# Nanobody mutations against an Acorus GDSL esterase/lipase

The starting design is a 119-residue nanobody that sits with its CDR3 against a largely hydrophobic surface of the target, a GDSL esterase/lipase from Acorus (possibly one domain of it). All structures here are modelled, and all effects on binding are predictions drawn from those models rather than measurements.

Target: MSLLSTLSRRLKTLYSLGARKFVLLNINPNGCAPVVTAPMSGLCNEAINAAILYYNAHLRLLVDHLRLSMPDSKLVYINAYKIIRDIIDDPTHEGFSEVKQPCCKVSSNGLLCERGRSVCQRRNSYLYFDGLHVTDAVNALIARKAYGTNNIFEAYPTNVKNLARL

Starting design: QVQLVESGGGLVQAGGSLRLSCAASGSISNILAMGWYRQAPGKQRELVAAILSNGVTTYADSVKGRFTISRDNAKNTVYLQMNSLKPGDTAVYYCNLVQIILGGIRFYWGQGTQVTVSS

Folding the sequences together gives this model.
Amino acid sequence: MSLLSTLSRRLKTLYSLGARKFVLLNINPNGCAPVVTAPMSGLCNEAINAAILYYNAHLRLLVDHLRLSMPDSKLVYINAYKIIRDIIDDPTHEGFSEVKQPCCKVSSNGLLCERGRSVCQRRNSYLYFDGLHVTDAVNALIARKAYGTNNIFEAYPTNVKNLARL
Amino acid sequence: QVQLVESGGGLVQAGGSLRLSCAASGSISNILAMGWYRQAPGKQRELVAAILSNGVTTYADSVKGRFTISRDNAKNTVYLQMNSLKPGDTAVYYCNLVQIILGGIRFYWGQGTQVTVSS
């Protein structure tokens, strides 16, 4: 059973129980996560990112389909992929100074923080906390954009603030 | 969860060949990529070769033309054919699997298999 068909079924179940407003986030550009880039001399694995974009495109199509198949529902698609990619491409615009190195010292497998090691001093200026996970500052930025962005490429077809008024 | 089991490592003379295997089991749906990384003592883990779910392959420059990655989808097994081995290829080789899940991706590592290339 595909991942998107499972999601569709779960959303239809919530709809049958009375839910009408939905917010869905796509998948981050994890080809740029430190676990991937460290073994690649700091470069993003754009083949992984292309596979994620393919999934995200189909997720967006699912949102459009569900809007038709679930009458009176309102669905918002949040493009976390784009928001994070924009940070990587222009970090200082959103106040980030480090988009490649994790805030913690990662263990030899590149995923988790090494026990007993200090973390970076300015975690709010780091994109990544460990080998895979973004910092709380990035999560807060995604939430702020999801709520109030006027950019349809960040929130489609509208933002969460507008969704709440419907 | 996903479990990865590597095999095929060992001691080989320079110029020789080895074939590594990595079998994936458990919750193995929605695989994005499988691959091989290696880590020599005192060095950072580096990508050796990867194969994406669509069949696209990538290789580190140091192994291009000598190593070949392949996948048996029926067995969920990835192979690394290593030819013309050099002492600089000596490392622990780790299998990797990247899986899409709802809300993100997961990375899995095997326990590693030692490859030693004697001069």

Numbering is sequential along each chain, not by an antibody scheme, and mutations are always in the binder. CDR3 residues I100, L102, I105 and F107 cover target residues including L3, I27, V36 and L132, while CDR2 residue L52 meets target A47. From the framework, Y37 and L47 hold the target loop at P39 and M40, and W109 hydrogen-bonds to the backbone of target N109.

## 1. G104→W and I105→Q

In CDR3, G104 only grazes target I27, while I105 rests against target N30 and L132. The design is predicted to bind far worse, and no reliable complex emerges. Added bulk at 104 or added polarity at 105 could be responsible.

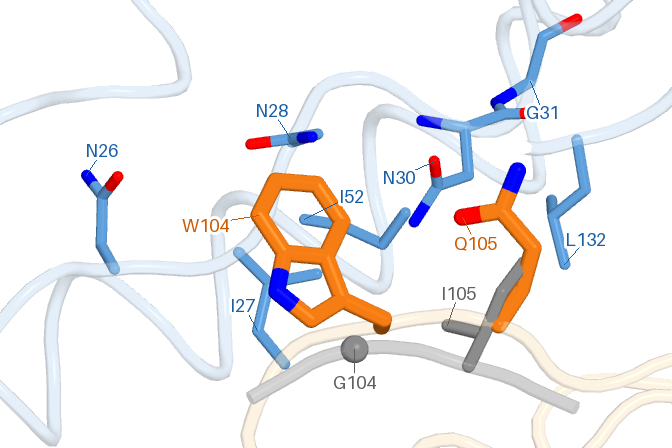
G104→W and I105→Q, overlaid on the earlier pose near target I27, N30 and L132, with old side chains gray, new ones orange and target residues blue. These views use one predicted model apiece and draw its polar contacts as dashes; the text counts only contacts that most of the models share.

## 2. I105→M

I105, beside target N30 and L132, is now mutated alone. Predicted binding is essentially unchanged, so isoleucine stays. Methionine keeps target N30 and exchanges L132 for I27 and I52, apparently an even trade of hydrophobic contacts.

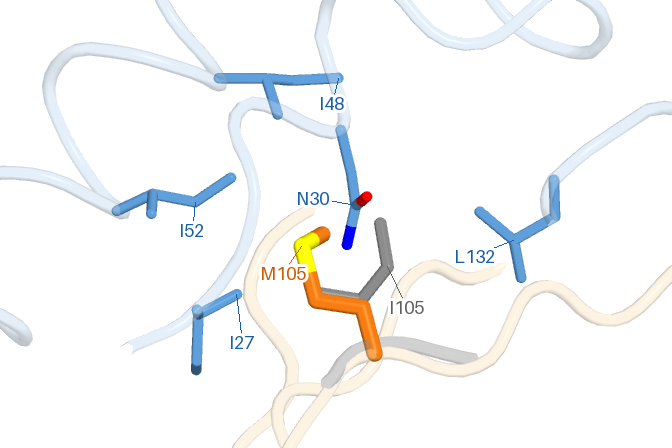
I105→M among target I27, N30, I52 and L132.

## 3. L32→D and F107→L

CDR1 residue L32 brushes target A51 and I52, and CDR3 residue F107 lies against target V35, V36, L111 and L132. The pair is expected to reduce affinity. The binder settles differently: L107 meets only target I48, D32 skims A51, and binder L47 loses its hold on target P39 and M40, though other framework contacts form. Losing the broad aromatic ring or placing a charge by a nonpolar patch could each be costly.

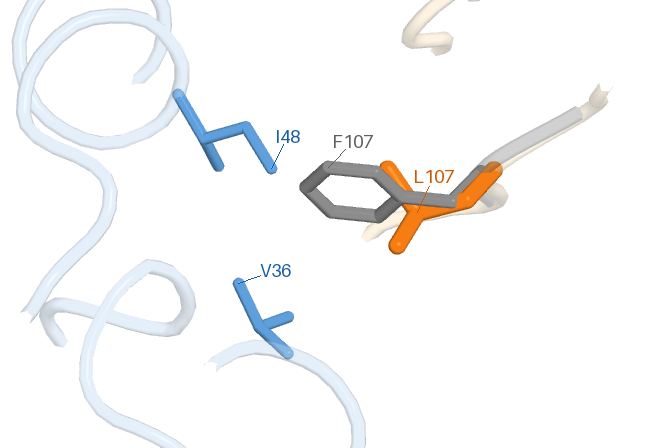
F107→L near target V36 and I48, with the old binder overlaid on the new pose.

## 4. L32→F and G103→K

L32 sits at the edge of target A51 and I52, and CDR3 residue G103 at the edge of target I27. The result is a large predicted loss, with no dependable placement of the binder. Both side chains grow, so crowding is plausible but cannot be assigned to either.

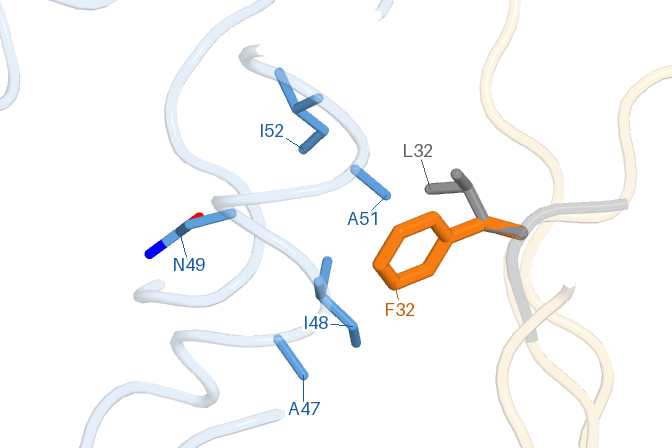
L32→F, overlaid on the earlier pose near target I48, A51 and I52.

## 5. I100→V and I105→F

I100 contacts target L3, I27 and Y55, and I105 contacts target N30 and L132. This design scores far below the working design and yields no convincing complex. Valine may underfill its site, or the rigid ring at 105 may fit less easily than flexible methionine.

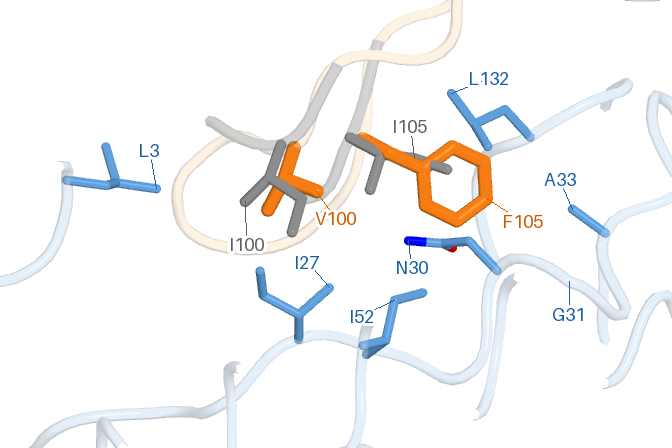
I100→V and I105→F, overlaid on the earlier pose near target L3, I27, N30 and L132.

## 6. L52→V

CDR2 residue L52 leans on target A47. The mutation is predicted to boost binding, and this becomes the working design. Valine keeps the A47 contact, while binder N30 gains target L3 and binder L32 closes onto target I52. The shorter side chain probably lets CDR1 approach more closely.

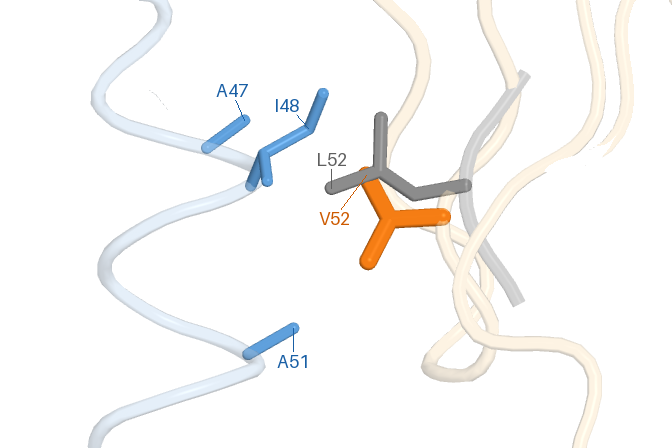
L52→V beside target A47, I48 and A51.

## 7. G104→N

G104 has only a glancing contact with target I27. The design scores level with the working design, which retains glycine. Asparagine is equally peripheral; elsewhere, binder L102 trades target L3 and L7 for T6, and binder F107 picks up target L132. Position 104 therefore seems not to require glycine.

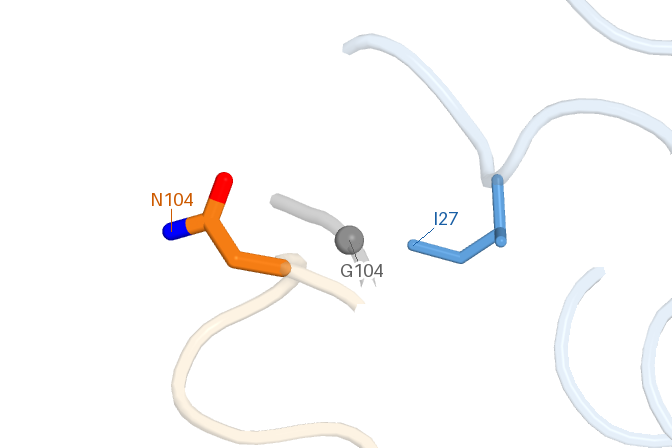
G104→N next to target I27.

## 8. V52→F and G104→F

V52 touches target A47, and G104 grazes target I27. Together the mutations are predicted to diminish binding sharply, leaving the binder's position uncertain. Since shortening residue 52 helps, a ring there may hold the binder away, although F104 could also interfere.

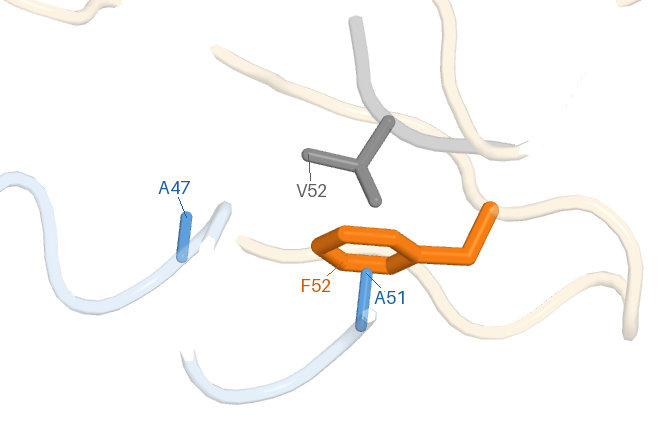
V52→F beside target A47 and A51.

## 9. I100→F and L102→Y

In the working design, I100 contacts target L3 and Y55, and L102 contacts target L3 and L7. The pair brings a predicted gain and is carried forward. F100 spans target I27, A51, I52 and Y55, Y102 keeps only L7, and binder L32 adds target I48. Fuller coverage of the hydrophobic patch by F100 is a likely reason, though neither mutation is tested alone.

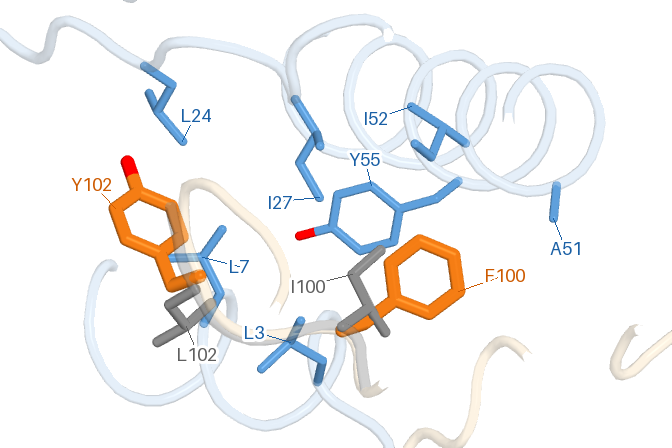
I100→F and L102→Y near target L3, L7, I27, A51, I52 and Y55.

## 10. L32→A and G104→A

L32 now rests on target I48, A51 and I52, while G104 skims target I27 and N30. The design is predicted to bind far worse. A32 makes no lasting contact, A104 remains peripheral, and binder Q44, R45 and I105 lose contacts with target A38, N109 and L132, respectively. Removing leucine's hydrophobic surface is a plausible cause, but A104 may contribute.

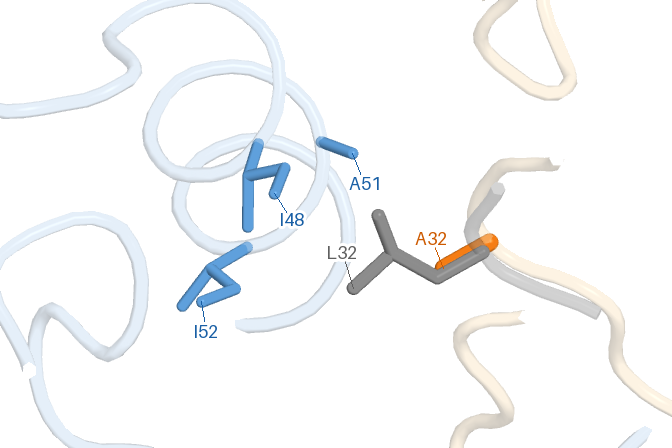
L32→A opposite target I48, A51 and I52.

## 11. L32→I and Y102→A

L32 covers target I48, A51 and I52, and Y102 lies against target L7. The design scores below the working design. I32 merely brushes target A51, A102 scarcely reaches target L3, and binder R45 loses target N109. Both mutated sites give up nonpolar contact, which probably accounts for the drop.

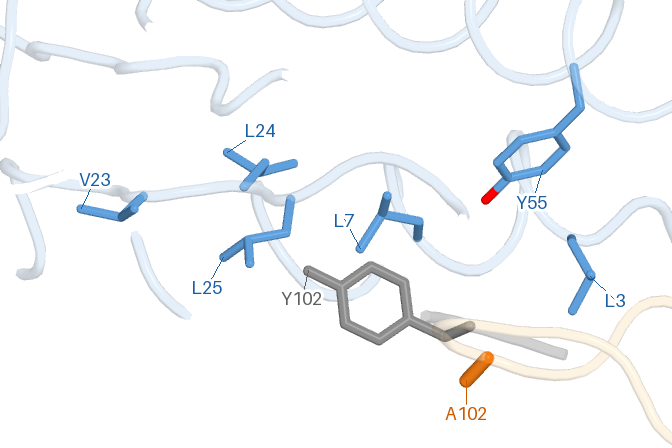
Y102→A near target L3, L7 and Y55.

## 12. N30→V and L32→I

Binder N30, in CDR1, touches target L3 and hydrogen-bonds to its backbone, while L32 covers target I48, A51 and I52. A large reduction in affinity is expected. V30 disengages, I32 keeps only I48, and binder Y102 and I105 lose target L7 and L132, although F100 gains L3. Valine's side chain cannot hydrogen-bond, and isoleucine's earlier branch point may suit this helix less well than leucine.

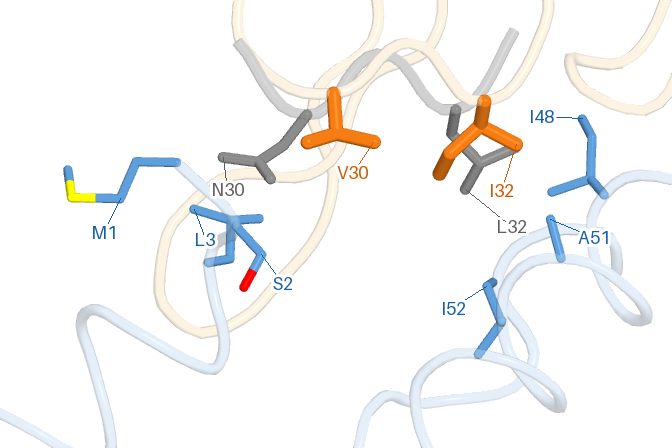
N30→V and L32→I near target L3, I48, A51 and I52.

## 13. T58→Q and Y102→L

CDR2 residue T58 has no persistent contact with the target, and Y102 touches target L7. The design is predicted to bind better and becomes the working design. Q58 hydrogen-bonds to target N45 and rests on A47, while the restored L102 meets target L3. Glutamine's longer reach plausibly helps, though its effect is not separated from the return to leucine.

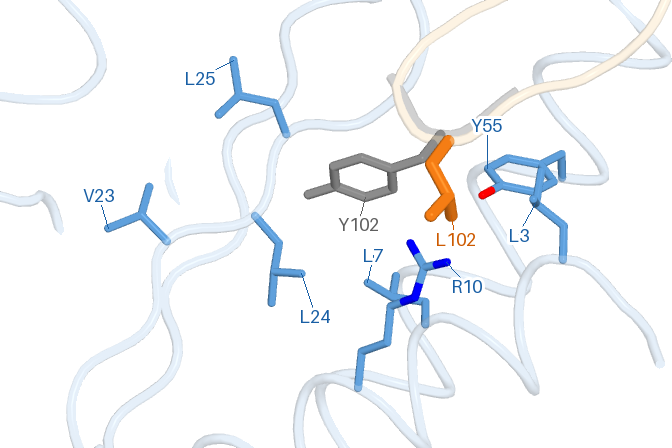
Y102→L near target L3, L7 and R10.

## 14. Q58→I and G104→L

Q58 engages target N45 and A47, and G104 lightly touches target I27. The predicted loss is large, and the model finds no trustworthy arrangement. Isoleucine cannot make the hydrogen bond to target N45, and leucine may crowd the CDR3 loop.

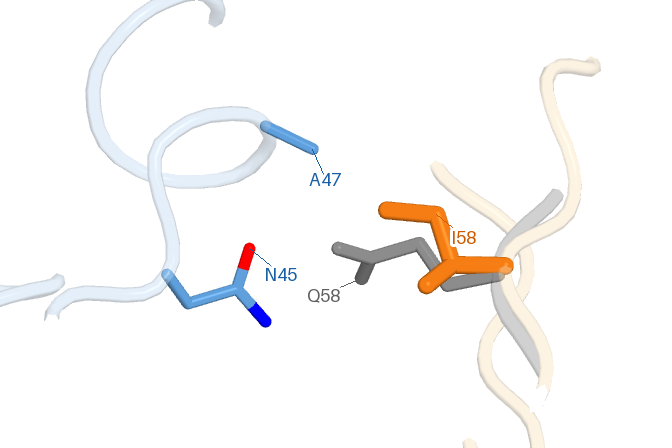
Q58→I, overlaid on the earlier pose beside target N45 and A47.

## 15. F100→Y

F100 lies across target I27, A51, I52 and Y55. Predicted affinity holds about steady, and phenylalanine is kept. Tyrosine retains target A51 and Y55 and hydrogen-bonds to the A51 backbone, which may offset its lost contacts with I27 and I52.

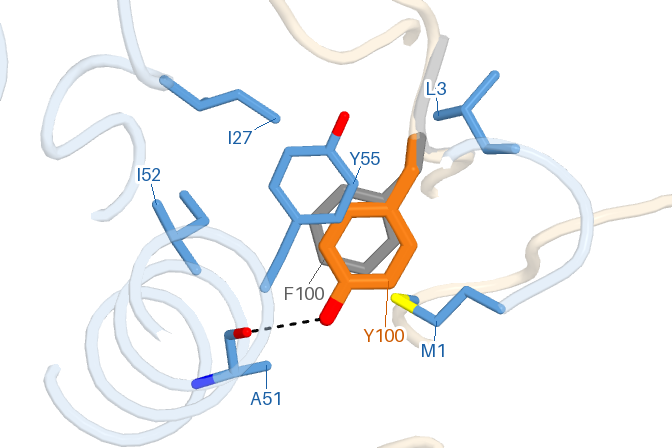
F100→Y among target I27, A51, I52 and Y55.

## 16. F100→W and G104→D

F100 occupies the patch formed by target I27, A51, I52 and Y55, with G104 at the margin of I27. The design scores far below the working design, and no reliable complex is obtained. Tryptophan may be too large, or aspartate's charge may be unwelcome where neutral asparagine is tolerated.

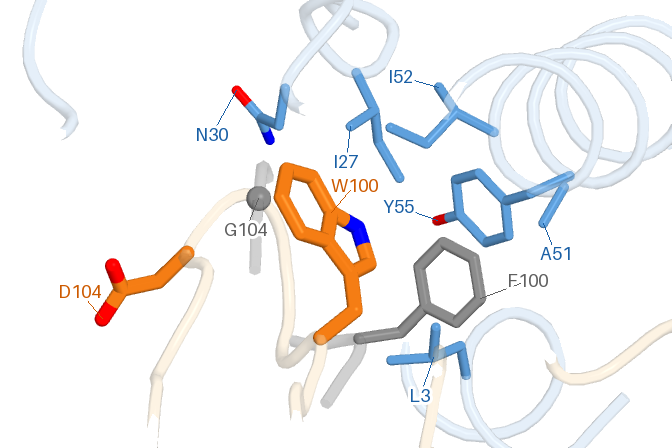
F100→W and G104→D near target I27, N30, A51, I52 and Y55.

## The final design

Design 13 is the best overall, carrying L52→V, T58→Q and I100→F. It is predicted to bind far better than the starting design, and its interface is modelled with confidence.

Final design: QVQLVESGGGLVQAGGSLRLSCAASGSISNILAMGWYRQAPGKQRELVAAIVSNGVTQYADSVKGRFTISRDNAKNTVYLQMNSLKPGDTAVYYCNLVQFILGGIRFYWGQGTQVTVSS

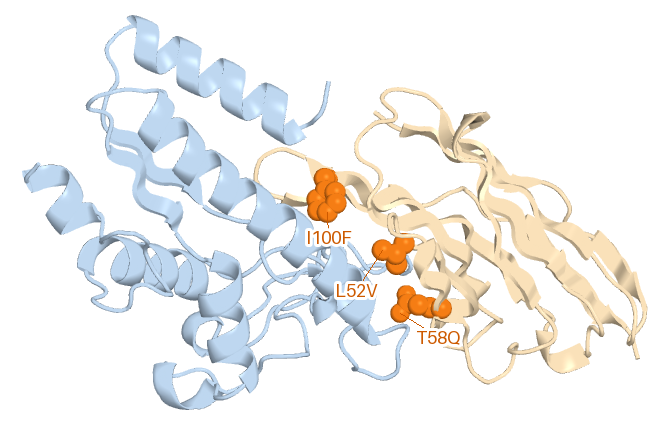
The final complex, with the target pale blue, the binder pale orange and side chains that differ from the start shown as orange spheres.

## What the target wants from a binder

The predictions favor close hydrophobic coverage of the target helix bearing A47, I48, A51, I52 and Y55. The binder supplies this through a compact valine at 52, leucine at 32, and phenylalanine or tyrosine at 100. Glutamine at 58 adds a hydrogen bond to nearby target N45.

In CDR3, the favored design places leucine at 102 against target L3 and phenylalanine at 107 against target V35, V36 and L111. Position 105 accepts isoleucine or methionine beside target N30. Framework residues Y37, Q44, R45, L47 and W109 complete the interface around target A38, P39, M40 and N109.

The predictions argue against replacing binder N30, L32 or F107, trimming 100 or 102, enlarging 52, and adding bulky or charged side chains at 103 or 104. These cautions come from paired mutations, so they are less certain than the single-mutation gain predicted for valine at 52.